Q: The target is a cupin 2 conserved barrel domain-containing protein from Rhodospirillales: MSVQAYHQSLETKGYDAPVEKTWTPHRLNDTHTHDVDLYLYILDGEMTVSGPGYSTVCRPGDTIEVPGSQDHVEQVGDQGVRFLVATRPAGA

The starting antibody Fv is: VH: QVQLQESGPGLVAPSQSLSITCTVSGFDLAGAFVNWVRQPPGKGLEWLGMIRWNGETYYNSALKSRLSISKDNSKSQVFLKMNSLHTDDTARYYCARQLNNALDYWGQGTTLTVSS VL: DIVLTQSPASLSASVGETVTITCRASGNIEDILAWYQQKQGKSPQLLVYSASNLADGVPSRFSGSGSGTQYSLKINSLQPEDFGSYYCQHNNGLTWTFGGGTKLEIK

A model of the two together, with the target as the first chain:
Amino acid sequence: MSVQAYHQSLETKGYDAPVEKTWTPHRLNDTHTHDVDLYLYILDGEMTVSGPGYSTVCRPGDTIEVPGSQDHVEQVGDQGVRFLVATRPAGA
Amino acid sequence: QVQLQESGPGLVAPSQSLSITCTVSGFDLAGAFVNWVRQPPGKGLEWLGMIRWNGETYYNSALKSRLSISKDNSKSQVFLKMNSLHTDDTARYYCARQLNNALDYWGQGTTLTVSS
Amino acid sequence: DIVLTQSPASLSASVGETVTITCRASGNIEDILAWYQQKQGKSPQLLVYSASNLADGVPSRFSGSGSGTQYSLKINSLQPEDFGSYYCQHNNGLTWTFGGGTKLEIK
């Protein structure tokens, strides 16, 4: 997906304006949940989002939506990751 | 209630091997990460290793050649093995549940004394 | 690999005082830092995770703060039950590391 398509989809899906983040190599965001739905777009590097019974590798141009209250882990790859993240109220 | 309980041999001779079992309850081990930490008498905390929900293991690099961590999800048990014991391995050994990049529940620990 | 340096190594204070313990990381740890209390003869107990989030059941007189490479644990209105050892901890997907500890003694 292009970054332009990601931005256009934010309004249709009801997400707020995205924030750009950069995380260091090997960073692990341990098992957690959040009160909001997340919508990510990977700009550079790699990040794996996983939970019990699933694992999704996200690379530049990939998107992933993570529902609020869903247990997940985020593992940053060897080169770090730069990405956009948008939020909306859970279950919206 | 989340609980972890370590069970080990107590006293072991040098050059022998250690086996410690961590029995957990109040959470599903198949969805959890578990860490092992030790503490020599009067000293600080030393991380030994961890096992992820999928069974992948990671170890303290200084000890990796002597350590093995495994688990049995159906028995709610995590196992620590350490070979070629030294008197410097005398410590209290803990298992702990990982959550939020922290160890939120610890067992009471079991003391290992390595002595002839 | 990240190294955590705690200071001070030991500290004496009176009941009712406010104390601050620091943890310095050898590189940016992105607020991935936890604090533990260990009373004599007991297991460590989690106080703070993610630099500033208080763990369930921990009294509000404890607080964590910091960013980047510099982090602190503050204890307001020190109580007799607060004496013991305090440890900071960082991890990533490969390794876990603890600070060297701070022993808090009540005067």
């Amino acid at each position: 997906m292009s970054v332009q398509a990601y931005h256009q989809s934010l309004e249709t899906k009801g997400y707020d304006a995205p924030v750009e983040k950069t995380w260091t190599p090997h960073r692990l965001n341990d098992t957690h949940t959040h009160d909001v739905d997340l919508y990510l777009y990977i700009l550079d590097g790699e990040m794996t989002v996983s939970g019990p019974g699933y694992s999704t590798v996200c690379r530049p141009g990939d998107t992933i939506e993570v529902p609020g209250s869903q247990d997940h882990v985020e593992q940053v790859g060897d080169q770090g990751v730069r990405f956009l993240v948008a939020t909306r109220p859970a279950g919206a | 209630q989340v609980q972890l309980q370590e069970s080990g041999p107590g006293l072991v001779a040098p050059s022998q091997s250690l086996s410690i079992t961590c029995t957990v309850s109040g959470f599903d081990l198949a969805g959890a990460f578990v860490n092992w930490v030790r503490q020599p008498p009067g000293k600080g905390l030393e991380w030994l290793g961890m096992i992820r929900w999928n069974g992948e293991t990671y170890y303290n690099s200084a000890l990796k050649s002597r350590l093995s961590i495994s688990k049995d999800n159906s028995k709610s048990q995590v196992f620590l093995k350490m070979n070629s014991l030294h008197t410097d391995d005398t410590a209290r050994y803990y298992c702990a549940r990982q959550l939020n990049n922290a160890l939120d529940y610890w067992g009471q620990g079991t003391t290992l004394t390595v002595s002839s | 690999d990240i190294v955590l340096t705690q200071s001070p190594a030991s500290l004496s204070a009176s009941v009712g005082e406010t104390v601050t313990i620091t943890c310095r990381a050898s590189g940016n740890i992105e607020d991935i830092l936890a604090w533990y209390q260990q009373k004599q003869g007991k297991s460590p107990q989690l106080l703070v995770y993610s630099a500033s989030n208080l763990a369930d059941g921990v009294p509000s007189r404890f607080s964590g703060s910091g960013s980047g490479t510099q982090y602190s644990l503050k204890i307001n209105s020190l109580q007799p039950e607060d004496f013991g050892s305090y440890y900071c901890q960082h991890n990533n997907g490969l390794t876990w590391t603890f600070g060297g500890g701070t022993k808090l003694e009540i005067k």

How does it sit?

A: Every structure and binding effect here is computed, with no experiment behind it. Numbering is sequential along each chain, and residues without VH or VL are the target's.

In CDR-H3, VH Gln98, Asn100 and Asn101 hydrogen-bond to the target's loop residue Asp30, while VH Leu99 rests against Thr31. In CDR-H2, VH Arg52 bonds to Gln75 and VH Trp53 covers Ser50 and Val73. In CDR-L1, VL Glu30 bonds to Thr24 and forms a salt bridge with Arg27, which VL Ile32 also touches. CDR-L3 meets His26 through VL Asn92, Gly93 and Leu94. This design is the first baseline.

Q: What does VH Leu99→Phe + VL Gly93→Ala do?

A: It is predicted to be neutral, so the baseline stays. Phenylalanine lies against Thr31 as leucine does. Alanine keeps the backbone bond to His26 and adds contact with Gln75, while VH Asn100 loses its bond to Asp30.

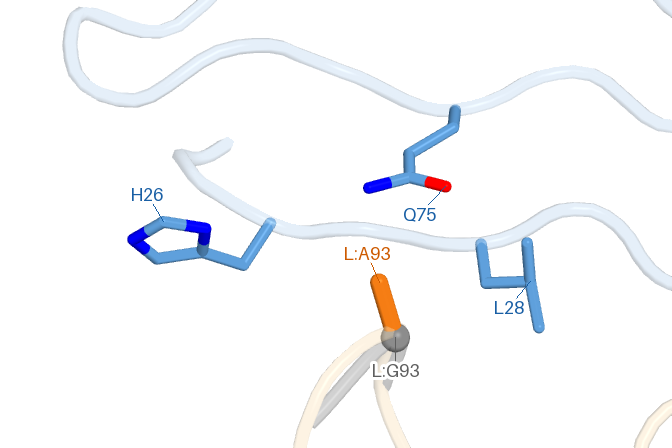
VL Gly93→Ala near target His26, Leu28 and Gln75, with the old side chain gray, the new one orange and the target blue. Each close-up shows one of several predicted models, with close polar atoms joined by dashes; the text follows the consensus of the predictions, so the two can differ.

Q: And VH Asn101→Thr + VL Glu30→Leu?

A: Computed binding drops sharply, and no reliable pose emerges. VH Asn101 normally bonds to the backbone of Leu28 and Asp30, which shorter threonine may not reach. Leucine cannot supply glutamate's hydrogen bonds or charge. Either loss could be responsible.

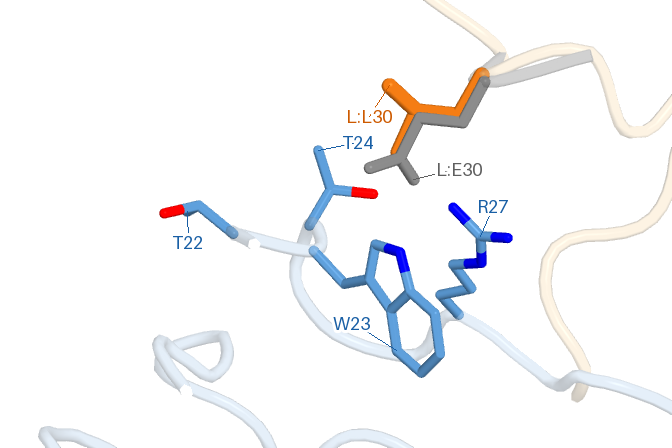
VL Glu30→Leu, overlaid on the baseline pose, beside target Thr24 and Arg27.

Q: How about VH Arg52→Lys + VL Glu30→Lys?

A: The modelled interaction gets much weaker, leaving the placement uncertain. Lysine at VL 30 would face Arg27 with a like charge, and at VH 52 it might miss the bond to Gln75.

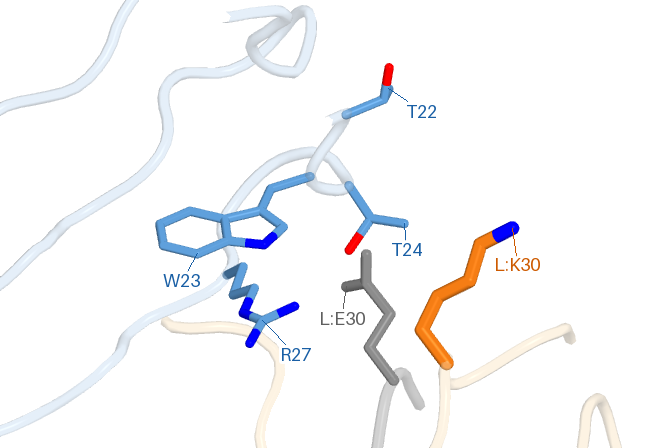
VL Glu30→Lys beside target Thr24 and Arg27.

Q: What about VH Gln98→Lys alone?

A: This is predicted to be strongly deleterious, with no dependable pose. A positive charge near the target's Asp30 looks attractive, but lysine may be too long for the space where glutamine bonds to it.

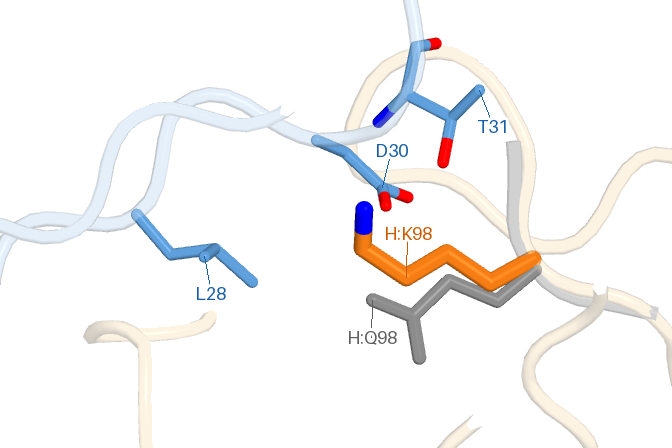
VH Gln98→Lys, overlaid on the baseline pose, near target Leu28, Asp30 and Thr31.

Q: How does VL Glu30→Tyr + VL Leu94→Tyr fare?

A: It is predicted to diminish binding greatly, and the complex cannot be placed with confidence. The charge partner for Arg27 disappears, and a larger ring replaces the leucine against His26. Their effects cannot be separated.

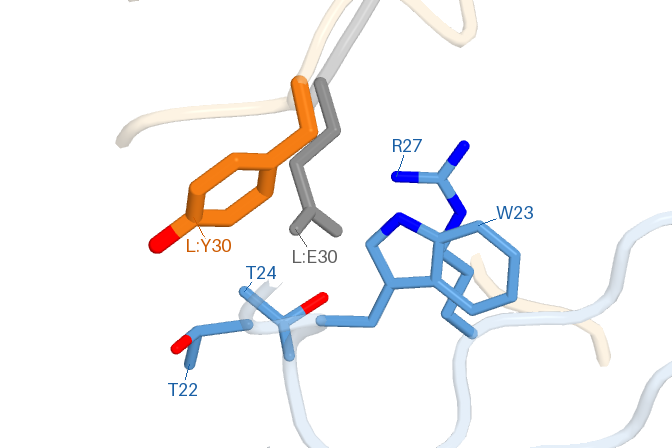
VL Glu30→Tyr near target Trp23, Thr24 and Arg27.

Q: And VH Asn101→Leu + VL Glu30→Gly?

A: Computed binding falls steeply, with no trustworthy pose. Leucine lacks the amide that bonds to the target's backbone, and glycine offers no side chain to Thr24 or Arg27, so two polar anchors are probably lost together.

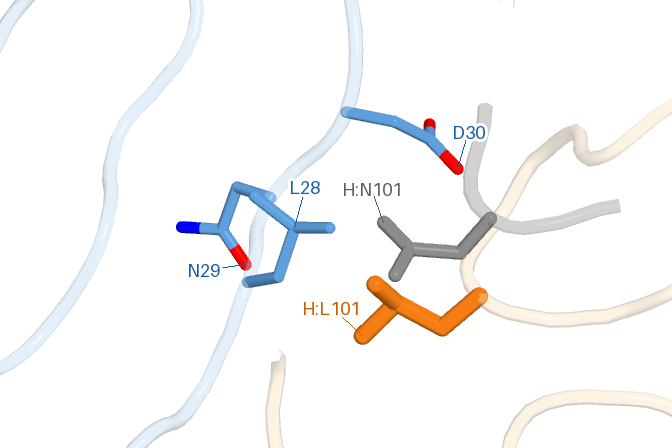
VH Asn101→Leu beside target Leu28, Asn29 and Asp30.

Q: What happens with VL Glu30→Asp?

A: The modelled interaction gets weaker. Aspartate retains the Thr24 bonds and the salt bridge but no longer packs against Arg27. VH Phe33 gains contacts, yet VH Leu99 leaves Thr31, VH Asn101 loses a bond to Asp30 and VL Gly93 loses its bond to His26. The shorter acid seems to shift the whole fit.

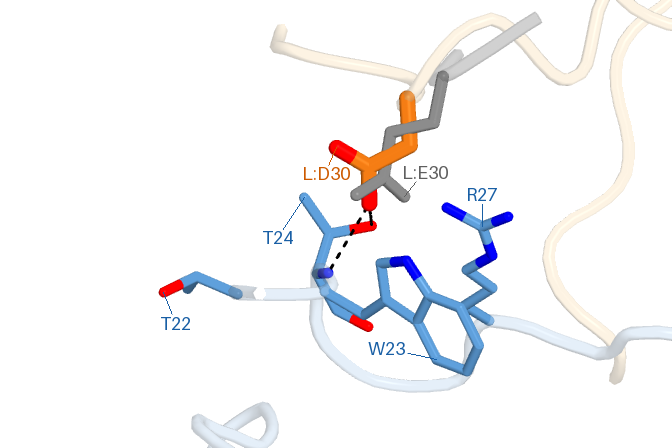
VL Glu30→Asp beside target Thr24 and Arg27.

Q: What about VL Asn92→Tyr?

A: The replacement is predicted to be highly deleterious, and the pose becomes unreliable. Asparagine sits against His26, where a bulky ring may not fit.

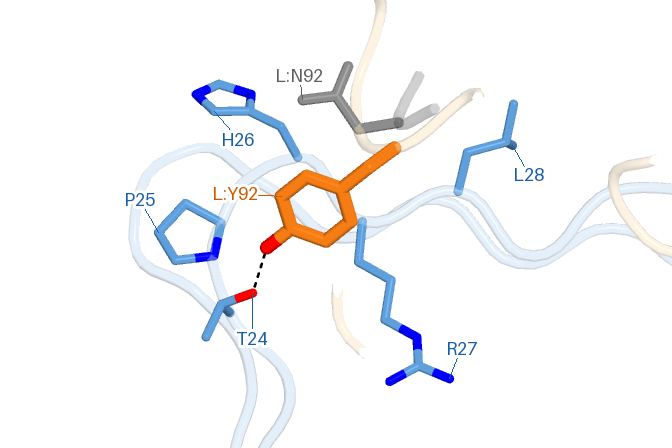
VL Asn92→Tyr near target His26, Arg27 and Leu28.

Q: And VL Gly93→Pro?

A: Computed binding goes far down, without a credible pose. Glycine pairs its backbone with that of His26. Proline has no amide hydrogen and restricts the loop's shape, either of which could break that pairing.

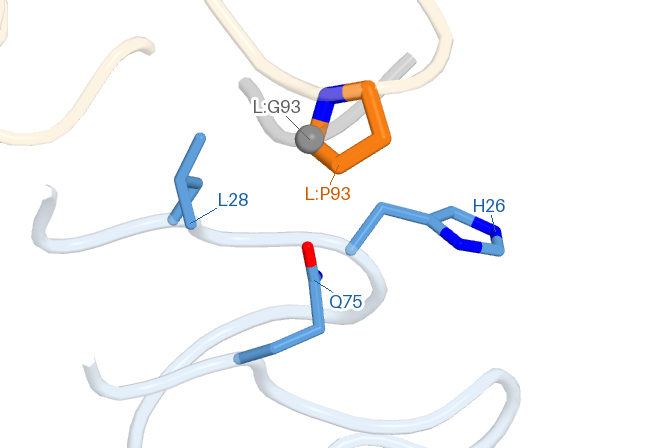
VL Gly93→Pro near target His26, Leu28 and Gln75.

Q: What does VH Gln98→Ser + VL Gly93→Ser do?

A: It is predicted to boost binding and becomes the baseline. VH Ser98 still bonds to Asp30, with less bulk. VL Ser93 keeps the backbone pairing, adds a hydroxyl bond to the His26 backbone and touches Gln75. VH Asn100 and Asn101 each give up a backbone bond to Asp30, with VH Asn100 now pairing with Thr31. Small polar side chains seem to suit these spots, though the credit cannot be divided.

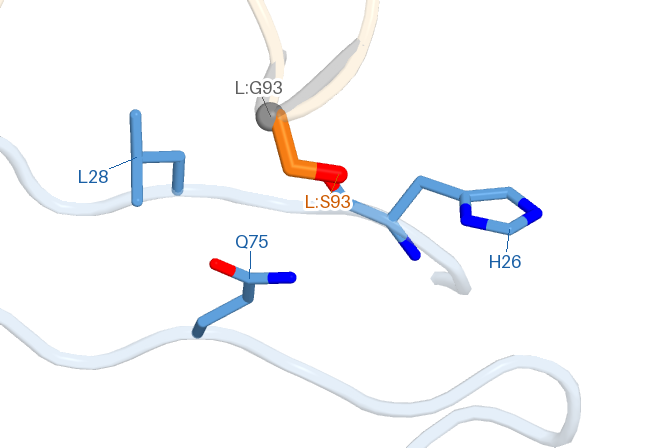
VL Gly93→Ser near target His26, Leu28 and Gln75.

Q: How about VH Gly31→Leu + VL Asn92→Glu?

A: The modelled interaction gets far weaker. The CDR-H1 leucine gains contact with Pro52, but glutamate only grazes His26. VH Trp53 trades Ser50 for Thr31, and both VH Arg52 and VL Ser93 lose Gln75, suggesting that the binder is nudged off these strands.

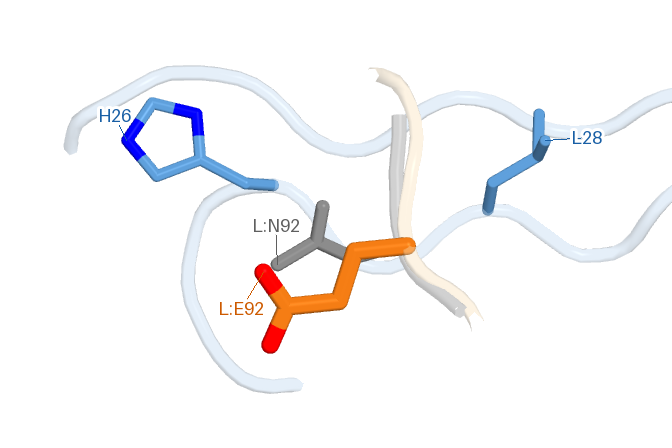
VL Asn92→Glu beside target His26 and Leu28.

Q: And VH Phe33→His + VL Leu94→Phe?

A: Computed binding goes down. In CDR-H1, histidine bonds to Asp30 and Thr31, which phenylalanine only brushes. VL Phe94 still meets His26, and VH Arg52 gains contact with Leu28. These added contacts do not explain the decline.

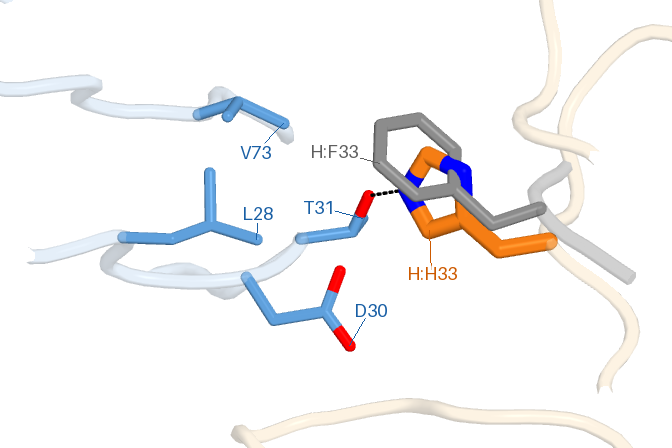
VH Phe33→His near target Asp30, Thr31 and Val73.

Q: What about VH Leu99→Arg?

A: This is predicted to be beneficial and is carried into the baseline. Where leucine simply rests against Thr31, the long, positive arginine reaches the loop residue Asp71 and forms a salt bridge, the likely source of the gain. VH Trp53 also picks up Thr31 and His72.

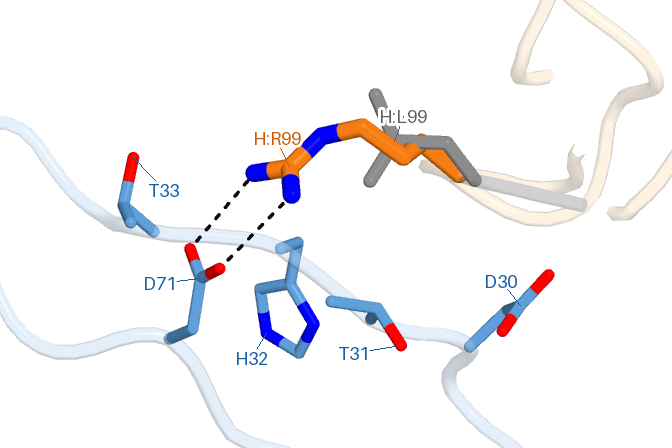
VH Leu99→Arg near target Thr31, His32 and Asp71.

Q: How does VH Phe33→Leu + VH Ser98→Thr fare?

A: It is predicted to diminish binding severely. Leucine loses the contact that phenylalanine now makes with Val73. Threonine touches Asp30 without serine's hydrogen bond, perhaps because its methyl group turns the hydroxyl away. VH Trp53 also leaves Thr31.

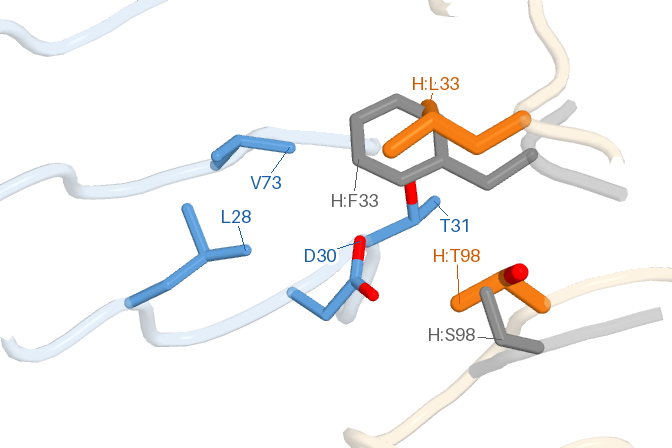
VH Phe33→Leu + VH Ser98→Thr near target Asp30, Thr31 and Val73.

Q: And VL Glu30→Lys + VL Asn92→Ser?

A: Computed binding drops a long way. Lysine hardly reaches Thr24 or Arg27, forfeiting the hydrogen bonds and salt bridge. Position VL 92 makes only marginal contact before and after, so the charge reversal is the likelier cause.

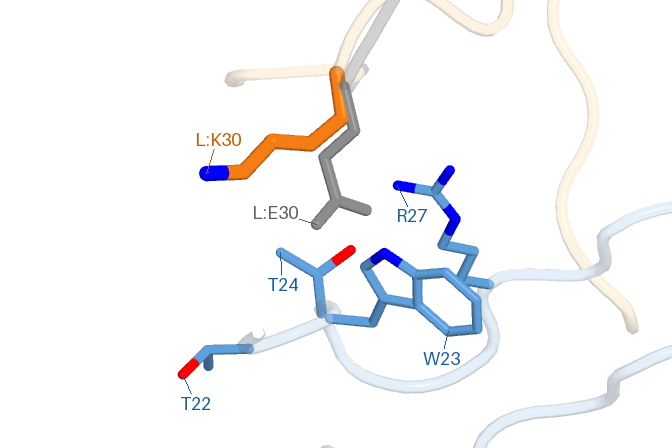
VL Glu30→Lys beside target Trp23, Thr24 and Arg27.

Q: What does VH Tyr58→Thr + VH Ala102→Gly do?

A: The modelled interaction gets stronger, and both replacements enter the baseline. Position VH 58 in CDR-H2 has no lasting target contact either way, and glycine in CDR-H3 gives up alanine's faint touch on Asp30. VH Trp53 loses Thr31, Pro52 and His72. The contacts leave this gain unexplained.

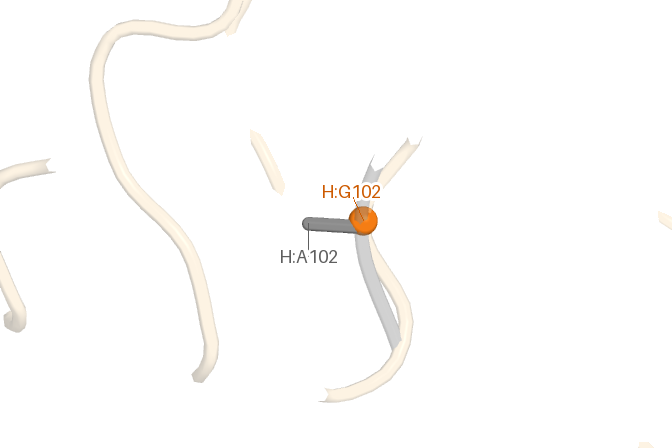
VH Ala102→Gly, with no target residue close enough to be drawn.

Q: What about VH Phe33→Tyr + VH Trp53→Pro?

A: The pair is predicted to be neutral and is not kept. Tyrosine holds Val73 and adds contact with Asp30, while proline abandons tryptophan's packing on Ser50 and Gly51. A gain may be offsetting a loss.

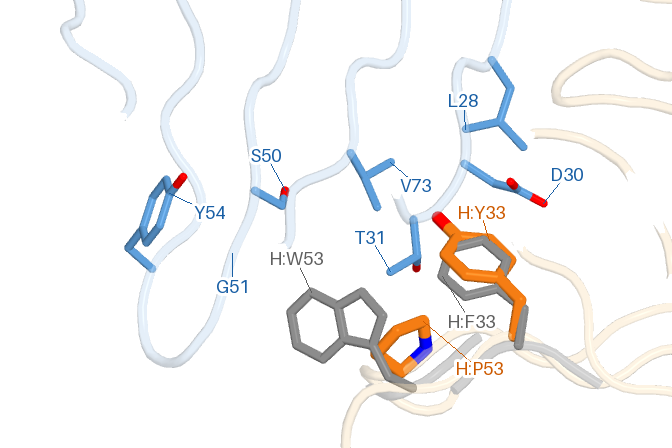
VH Phe33→Tyr + VH Trp53→Pro near target Asp30, Ser50, Gly51 and Val73.

Q: Which design is best overall?

A: It combines VH Tyr58→Thr + VH Gln98→Ser + VH Leu99→Arg + VH Ala102→Gly + VL Gly93→Ser. Its predicted binding is far stronger than the start's, with a confidently modelled interface.

Its sequence is: VH: QVQLQESGPGLVAPSQSLSITCTVSGFDLAGAFVNWVRQPPGKGLEWLGMIRWNGETTYNSALKSRLSISKDNSKSQVFLKMNSLHTDDTARYYCARSRNNGLDYWGQGTTLTVSS VL: DIVLTQSPASLSASVGETVTITCRASGNIEDILAWYQQKQGKSPQLLVYSASNLADGVPSRFSGSGSGTQYSLKINSLQPEDFGSYYCQHNNSLTWTFGGGTKLEIK

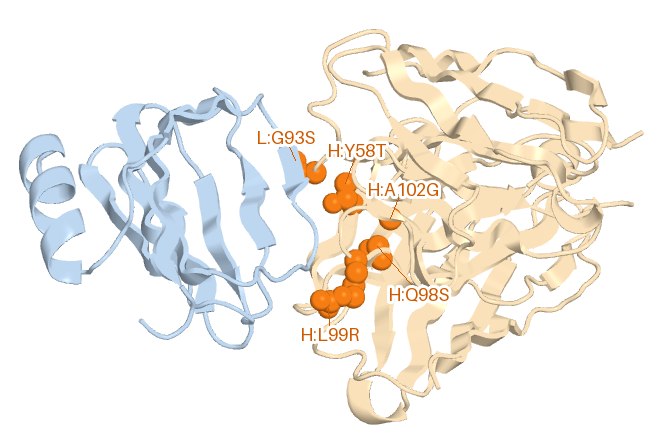
The final complex, with the target pale blue, the binder pale orange and side chains that differ from the start as orange spheres.

Q: What does this target want from a binder?

A: The predictions favor glutamate at VL 30, with the charge and reach to engage Thr24 and Arg27, and arginine at VH 99 opposite Asp71. Around the target's Asp30 they favor compact hydrogen-bonding groups: serine at VH 98 and asparagine at VH 101, although the latter is only ever replaced alongside VL Glu30. His26 is best met by backbone pairing from a small residue such as VL Ser93, flanked by VL Asn92 and Leu94.

The favored design also keeps an aromatic ring at VH 33 against Val73, and VH Arg52 bonded to Gln75. VH Trp53 appears more negotiable, and VH Thr58 and Gly102 are favored as a pair for unclear reasons.

The clearest things to avoid are lysine at VH 98, tyrosine at VL 92, proline at VL 93, and shortening or removing the acid at VL 30. Extra contacts alone do not ensure better predicted binding.